# A nanobody against the strands and loops of an HPr protein

The very first residue of the target, a methionine, lay among aromatic side chains of the starting nanobody. That target was an HPr family phosphocarrier protein from Lachnospiraceae.

Target sequence: MKNMNIYLNTPEDAINFVSTVSKVPYEADLSYGHCMVDAKSILGVLGMAVRKKAKLTIYGEKNMDEVAKELKRYAA

Starting nanobody: DVQLQESGGGLVQAGGSLRLSCAASGSILEGHIVGWWRQAPGKEREFVARIYNLIDTKLADSVKGRFTISIDSAENTLALQMNRLKPEDTAVYYCFAFGDDDYWGQGTQVTVSS

Predicted complex (target, then binder):
Amino acid sequence: MKNMNIYLNTPEDAINFVSTVSKVPYEADLSYGHCMVDAKSILGVLGMAVRKKAKLTIYGEKNMDEVAKELKRYAA
Amino acid sequence: DVQLQESGGGLVQAGGSLRLSCAASGSILEGHIVGWWRQAPGKEREFVARIYNLIDTKLADSVKGRFTISIDSAENTLALQMNRLKPEDTAVYYCFAFGDDDYWGQGTQVTVSS
């Protein structure tokens, strides 16, 4: 189980973020306040998370090193 | 602050059913992702299911169609209904609640015999 805070400044960041998260073989959620969307859903992420500090939750730990490195650019 | 206590584990024959419960001592229905992990001997922990806002559920592919996750708001408990159990479902099952703070239960053993 892996949690991190993220910030997506532009819609392009959101698109790239979803592409990156979609590489993991685990389910993933993106939450802000009381709202939650599938972190692999571009429409959900665009609708909820642009210019917000959101929490990414990934339901797995194995083989995460490369994706975790790519996700650091979005770390808040 | 929040304490999580699992119950309902045990020994069951393949094809059988069990219902796990997780009692919470605090409010877990607001702002928490609540669910279940499991760990089989010699394996990494594996995600089983989670529920958010009483209705938004996700289940691992290995249990879809067999397991159902729910919250009983009146009893402030999380439940996992496990049907058509297989020996591969043998594990210690842990409930969790993730939010501002993260909480874990102590685990309950489920053993499925062939």

All structures and changes in binding described here were computed, not measured. Residues are numbered sequentially along each chain, without an antibody scheme.

The aromatic residues around the target's M1 were the binder's W37, F96 and F98. Elsewhere, the binder's CDR2 loop set R50 and K58 against an acidic stretch of target strand containing E27 and D29, while its CDR3 loop reached the target's N3 and K55. Every mutation was made in the binder, on the running best, beginning with this starting design.

## CDR2 against the target's D29 and H34

The first design, R50H+Y52I in CDR2, was expected to hurt binding badly. The binder's R50 had formed a salt bridge with target D29 and rested against target Y59, while its Y52 had touched target H34 and M36 and hydrogen-bonded to the H34 backbone. The variant could not be placed reliably on the target, and neither mutation could be blamed separately.

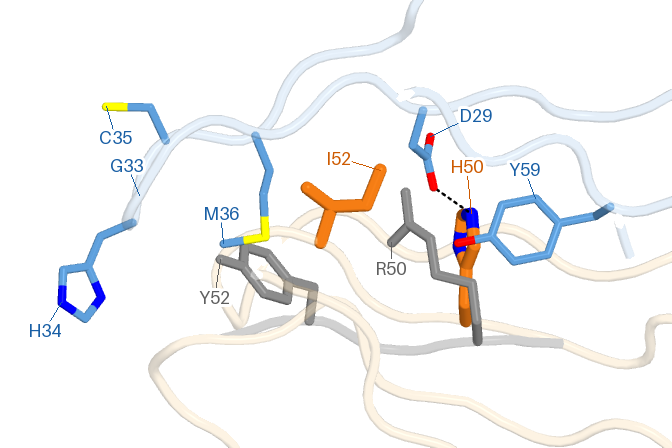
R50H+Y52I, with old side chains in gray, new ones in orange, and target D29, H34, M36 and Y59 in blue. Only one of the repeated predictions is pictured each time, with dashes for its possible hydrogen bonds; the discussion ignores those that don't recur across predictions.

Y52F was expected to help, and it became the running best. Removing the hydroxyl cost the hydrogen bond to the target's H34 backbone, but the ring stayed against H34 and M36 and also met C35. The binder's R50 gained contact with target M36. A plain aromatic ring may have settled more easily on these largely nonpolar neighbors.

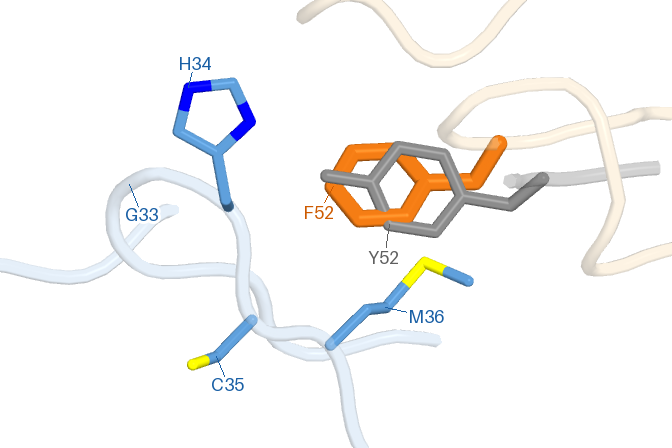
Y52F beside target G33, H34, C35 and M36.

## CDR3 at the target's N-terminus, CDR2 along its strands

In CDR3, G99R+D102T was also expected to help, and both mutations were carried forward. R99 kept the backbone hydrogen bond that glycine had made to target K55. T102 gave up the aspartate's hydrogen bond to target N3 and salt bridge with K55, leaning instead on M1, which could suit threonine's methyl group. The binder's I33 also gained contact with target T57 and Y59, and its W37 with Y59. Closer packing may explain the gain, but the credit belonged to the pair.

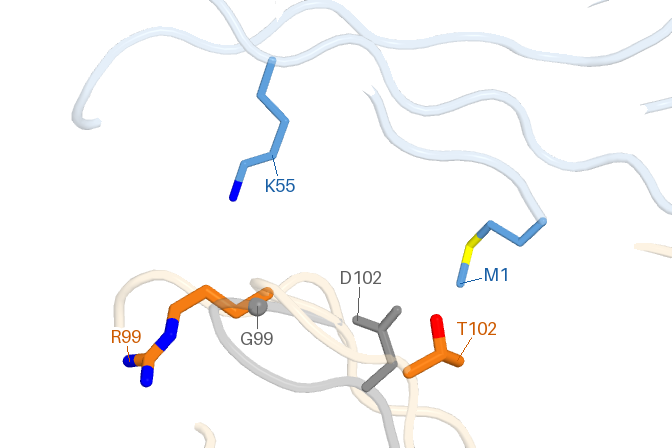
G99R+D102T near target M1 and K55, with the old binder overlaid on the new pose.

Back in CDR2, R50A was expected to hurt severely. Alanine has neither the charge to pair with target D29 nor arginine's reach toward target Y59, and no trustworthy complex emerged. Because this mutation came alone, it showed that losing the arginine was enough to undo the predicted interface.

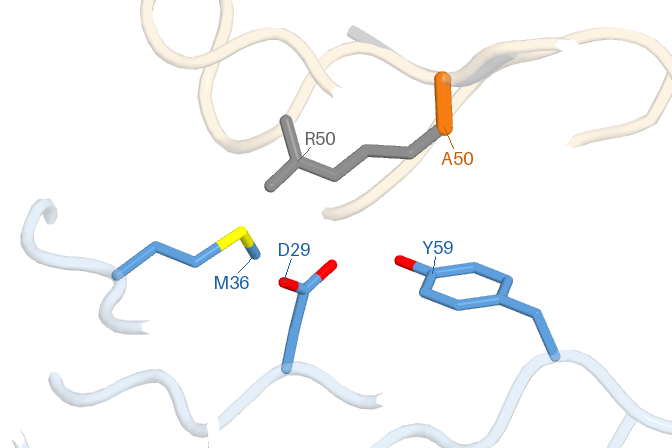
R50A laid onto the earlier design's pose, with target D29, M36 and Y59.

R99W in CDR3 was expected to make little difference, so R99 stayed. Tryptophan added a contact with target S31, while the binder's T102 lost touch with target M1. The hydrogen bond to target K55 persisted with glycine, arginine and tryptophan alike, as might be expected of a bond made by the main chain.

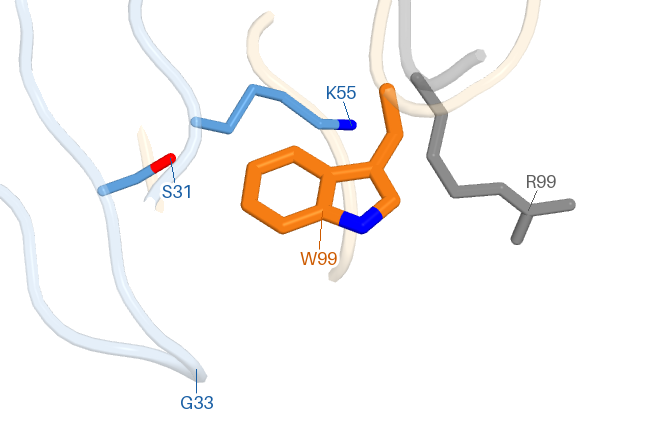
R99W alongside target S31, G33 and K55.

The CDR2 pair R50L+D56A was expected to hurt greatly. The binder's D56 had only grazed target M36, whereas its R50 had engaged D29 and Y59, and the variant found no dependable placement. Leucine offers hydrophobic bulk but no charge. Given R50A, the missing arginine was the likelier cause, although D56A was not tested alone.

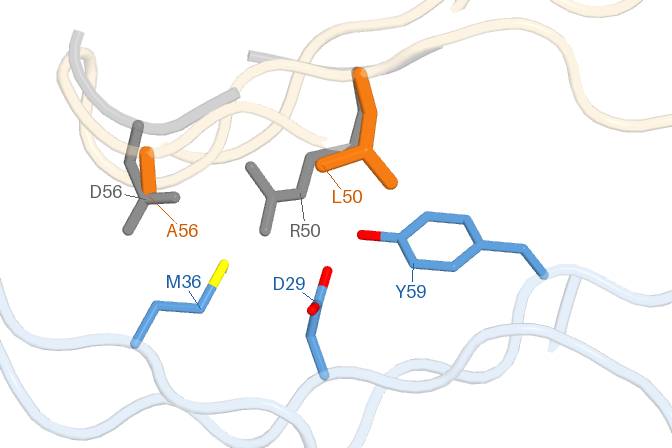
R50L+D56A superimposed on the earlier pose, near target D29, M36 and Y59.

With F98N in CDR3 came a mutation that was expected to help, and the running best took it up. Phenylalanine had lain against target M1 and N3. Asparagine kept the M1 contact and made hydrogen bonds to target N3 and K55, though the binder's D100 lost its salt bridge with K55. A small amide, able to both donate and accept hydrogen bonds, plausibly matched these polar strand residues better than a ring did.

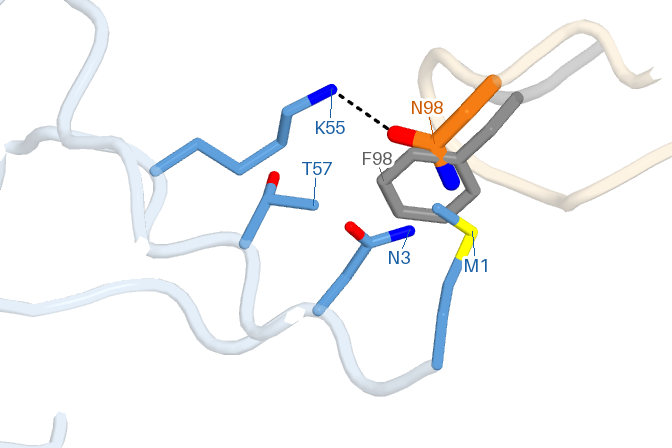
F98N among target M1, N3, K55 and T57.

F52Y, restoring the original CDR2 tyrosine, was expected to leave binding about the same, and F52 remained. The ring still met target H34 and M36, now adding contact with S31 and a hydrogen bond to the G33 backbone, while the binder's T102 slipped off target M1. Phenylalanine's earlier advantage therefore seemed to depend on the rest of the design.

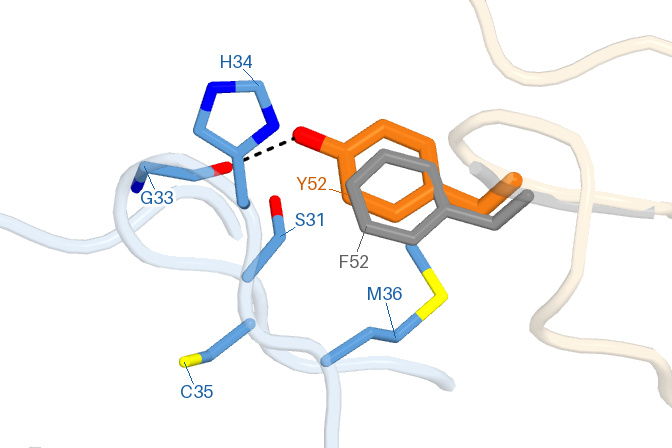
F52Y with target S31, G33, H34, C35 and M36.

Serine in place of the CDR2 arginine, R50S, was expected to hurt heavily. Where R50 had held target D29 and Y59, the prediction now offered no credible arrangement of the two proteins. Serine can form hydrogen bonds, but a short, neutral side chain was apparently no substitute for a long, positive one facing a carboxylate.

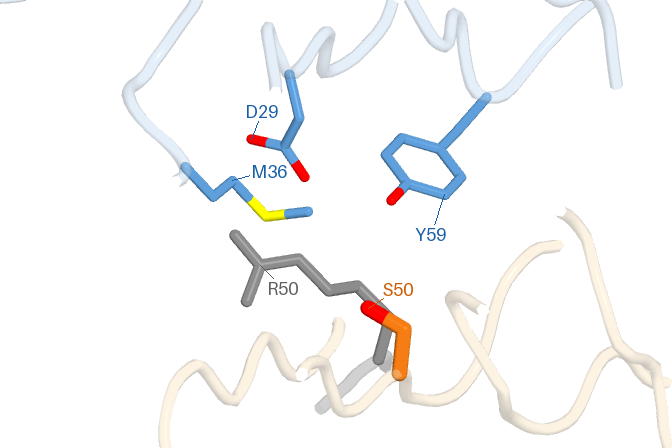
R50S near target D29, M36 and Y59.

In CDR3, N98W was expected to hurt by a wide margin. Tryptophan touched target M1, N3 and K55 but lacked asparagine's hydrogen bonds. The binder's D100 regained its salt bridge with target K55, yet its I33, W37 and K58 lost their links to target T57, G60 and D38, respectively. Those scattered losses suggested that the bulky ring had shifted the binder across the site.

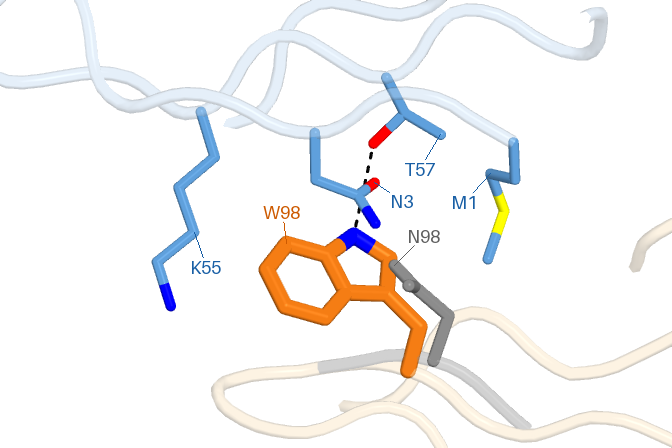
N98W amid target M1, N3, K55 and T57.

T102N, farther along CDR3, was expected to hurt, and threonine was retained. Asparagine preserved the contact with target M1 and added hydrogen bonds to the M1 backbone and to N3, while the binder's N98 lost its own M1 contact. The two asparagines may have competed for the same patch, but the contacts did not clearly explain the decline.

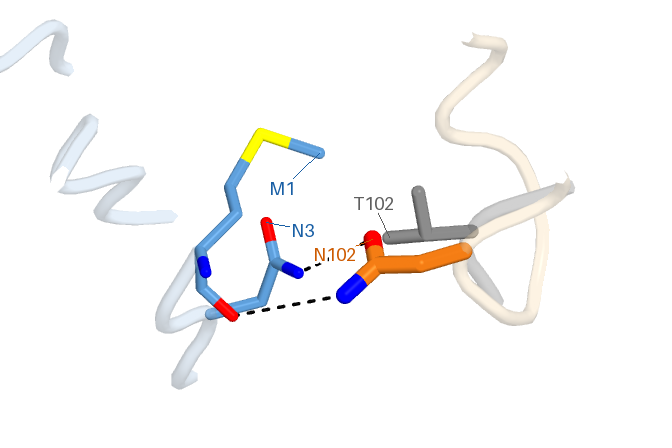
T102N next to target M1 and N3.

## CDR2 along the target's E27 to D38

D56N+D101E, spanning CDR2 and CDR3, was expected to help and became the running best. Where the binder's D56 had merely brushed target M36, N56 hydrogen-bonded to its backbone. Binder position 101 had no consistent target contact before or after, and T102 lost contact with target M1. The new bond was a plausible source of the gain, since an amide can donate to a backbone carbonyl and a carboxylate cannot, but no design separated the two mutations.

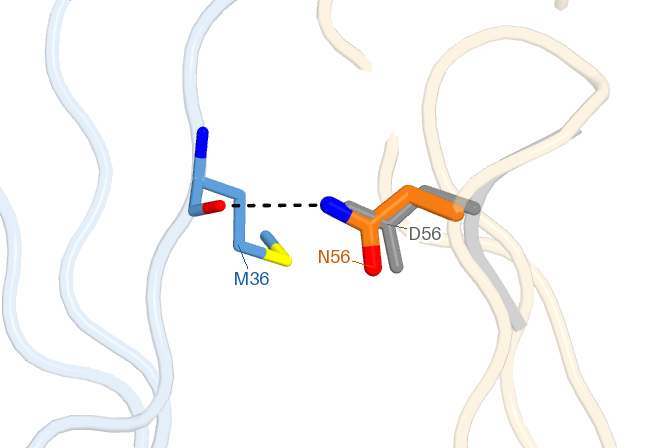
D56N beside target M36.

R50H+K58F in CDR2 was expected to hurt sharply. The binder's K58 had formed salt bridges with target E27, D29 and D38 and a hydrogen bond to the A28 backbone. Its R50 had paired with target D29 and lain against M36 and Y59. The variant had no reliable docked position, probably because positive charge had been stripped from opposite an acidic patch. Since replacing R50 alone had been so damaging, the cost of K58F remained unknown.

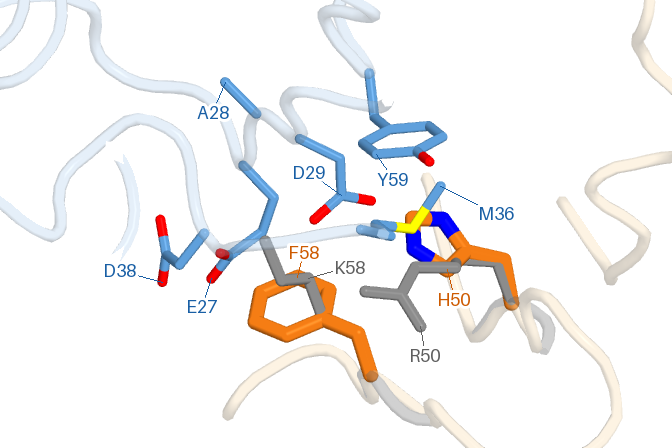
R50H+K58F placed on the earlier pose, with target E27, A28, D29, M36, D38 and Y59.

Another CDR2 pair, N53D+L54G, was expected to be roughly neutral and was not kept. The binder's N53 had hydrogen-bonded to the backbone of target H34, whereas D53 only skimmed that residue. Neither leucine nor glycine at binder position 54 held a lasting contact with the target. The N53 bond thus appeared dispensable.

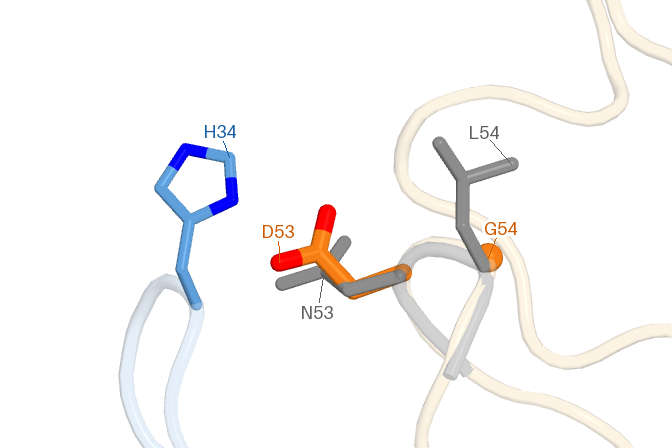
N53D+L54G near target H34.

On its own, N53D was likewise expected to change little, leaving the running best as it was. Aspartate now hydrogen-bonded to target H34 in place of asparagine's bond to the backbone, and the binder's T102 regained contact with target M1. This spot beside a target loop seemed to accept either an amide or an acid.

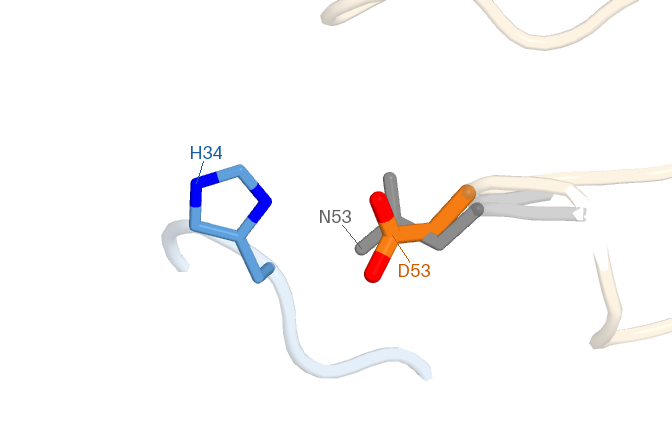
N53D alone, with target H34.

## CDR1 and the rim of the interface

The CDR1 mutations I28P+V34A were expected neither to help nor to hurt, and were left behind. Neither binder position engaged the target consistently, before or after. Proline restricts the backbone and alanine removes bulk, but together they apparently did little to disturb the binding surface.

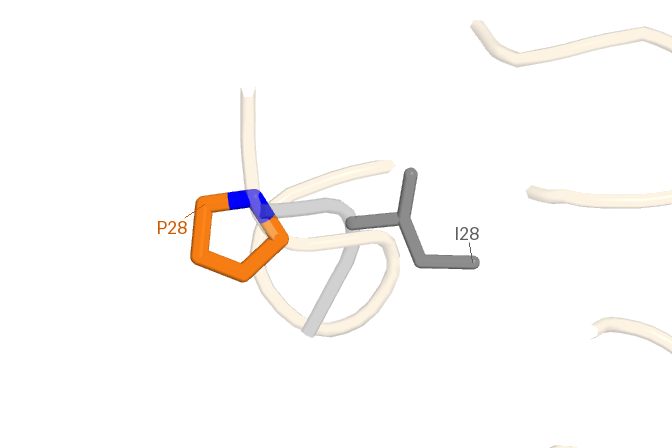
I28P, with no target residue close enough to be drawn.

For E30L+L54G, in CDR1 and CDR2, the expected effect was again negligible, and the pair was not adopted. Old and new side chains alike lacked stable contact with the target, which may be why removing a charge at one position and a hydrophobic group at the other mattered so little.

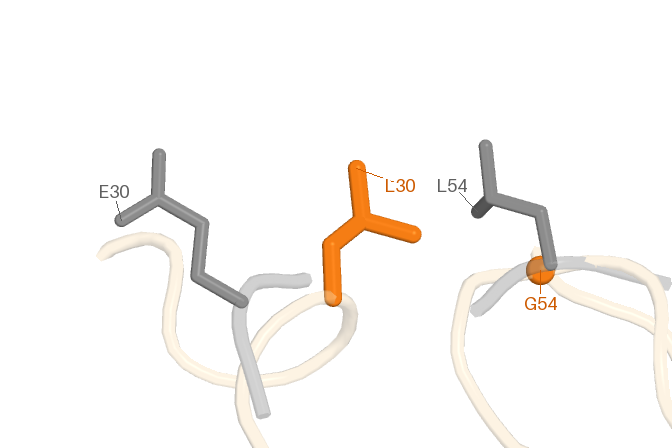
E30L+L54G, with no target residue near enough to appear.

## The whole interface

The best design overall carried Y52F+D56N+F98N+G99R+D101E+D102T. It was predicted to bind far better than the starting nanobody, and its interface was modelled with confidence.

Final nanobody: DVQLQESGGGLVQAGGSLRLSCAASGSILEGHIVGWWRQAPGKEREFVARIFNLINTKLADSVKGRFTISIDSAENTLALQMNRLKPEDTAVYYCFANRDETYWGQGTQVTVSS

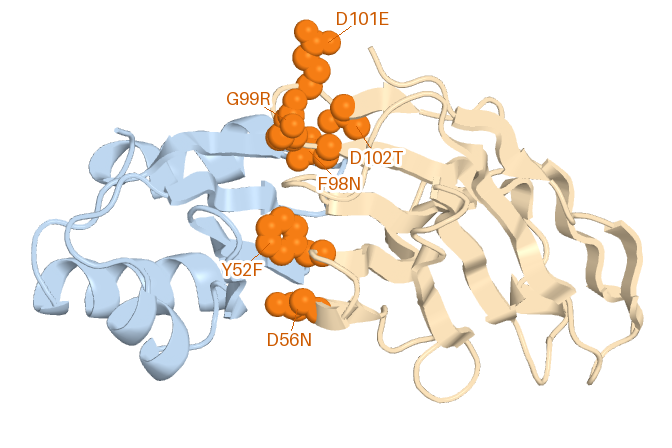
The whole final complex, with the target in pale blue, the binder in pale orange, and side chains that differ from the start as orange spheres.

Above all, the predictions favored arginine at binder position 50, paired with target D29 and lying against M36 and Y59. Every design that replaced it fared far worse. The binder's K58 supplied further positive charge opposite target E27, D29 and D38, although its contribution was never isolated. Nearby, the favored designs had an aromatic ring at binder position 52 against target H34 and M36, with phenylalanine at least as good as tyrosine.

In CDR3, the predictions preferred a small hydrogen-bonding side chain at position 98, facing target N3 and K55: asparagine beat both phenylalanine and tryptophan. Binder position 99 bonded through its backbone and tolerated different side chains, while position 102 did better with threonine than with asparagine. N56 in CDR2 offered a bond to the target backbone, though it arrived as half of a pair. The binder's I33, W37, F47 and F96 provided hydrophobic contact around target M1, M36 and Y59, and its R45 paired with target E61, but none of these was varied.

The changes to avoid, by these predictions, were removing the binder's R50, putting a bulky ring at position 98, and adding a second asparagine at 102 alongside N98. The mutations tried at binder positions 28, 30, 34, 53 and 54 offered little either way.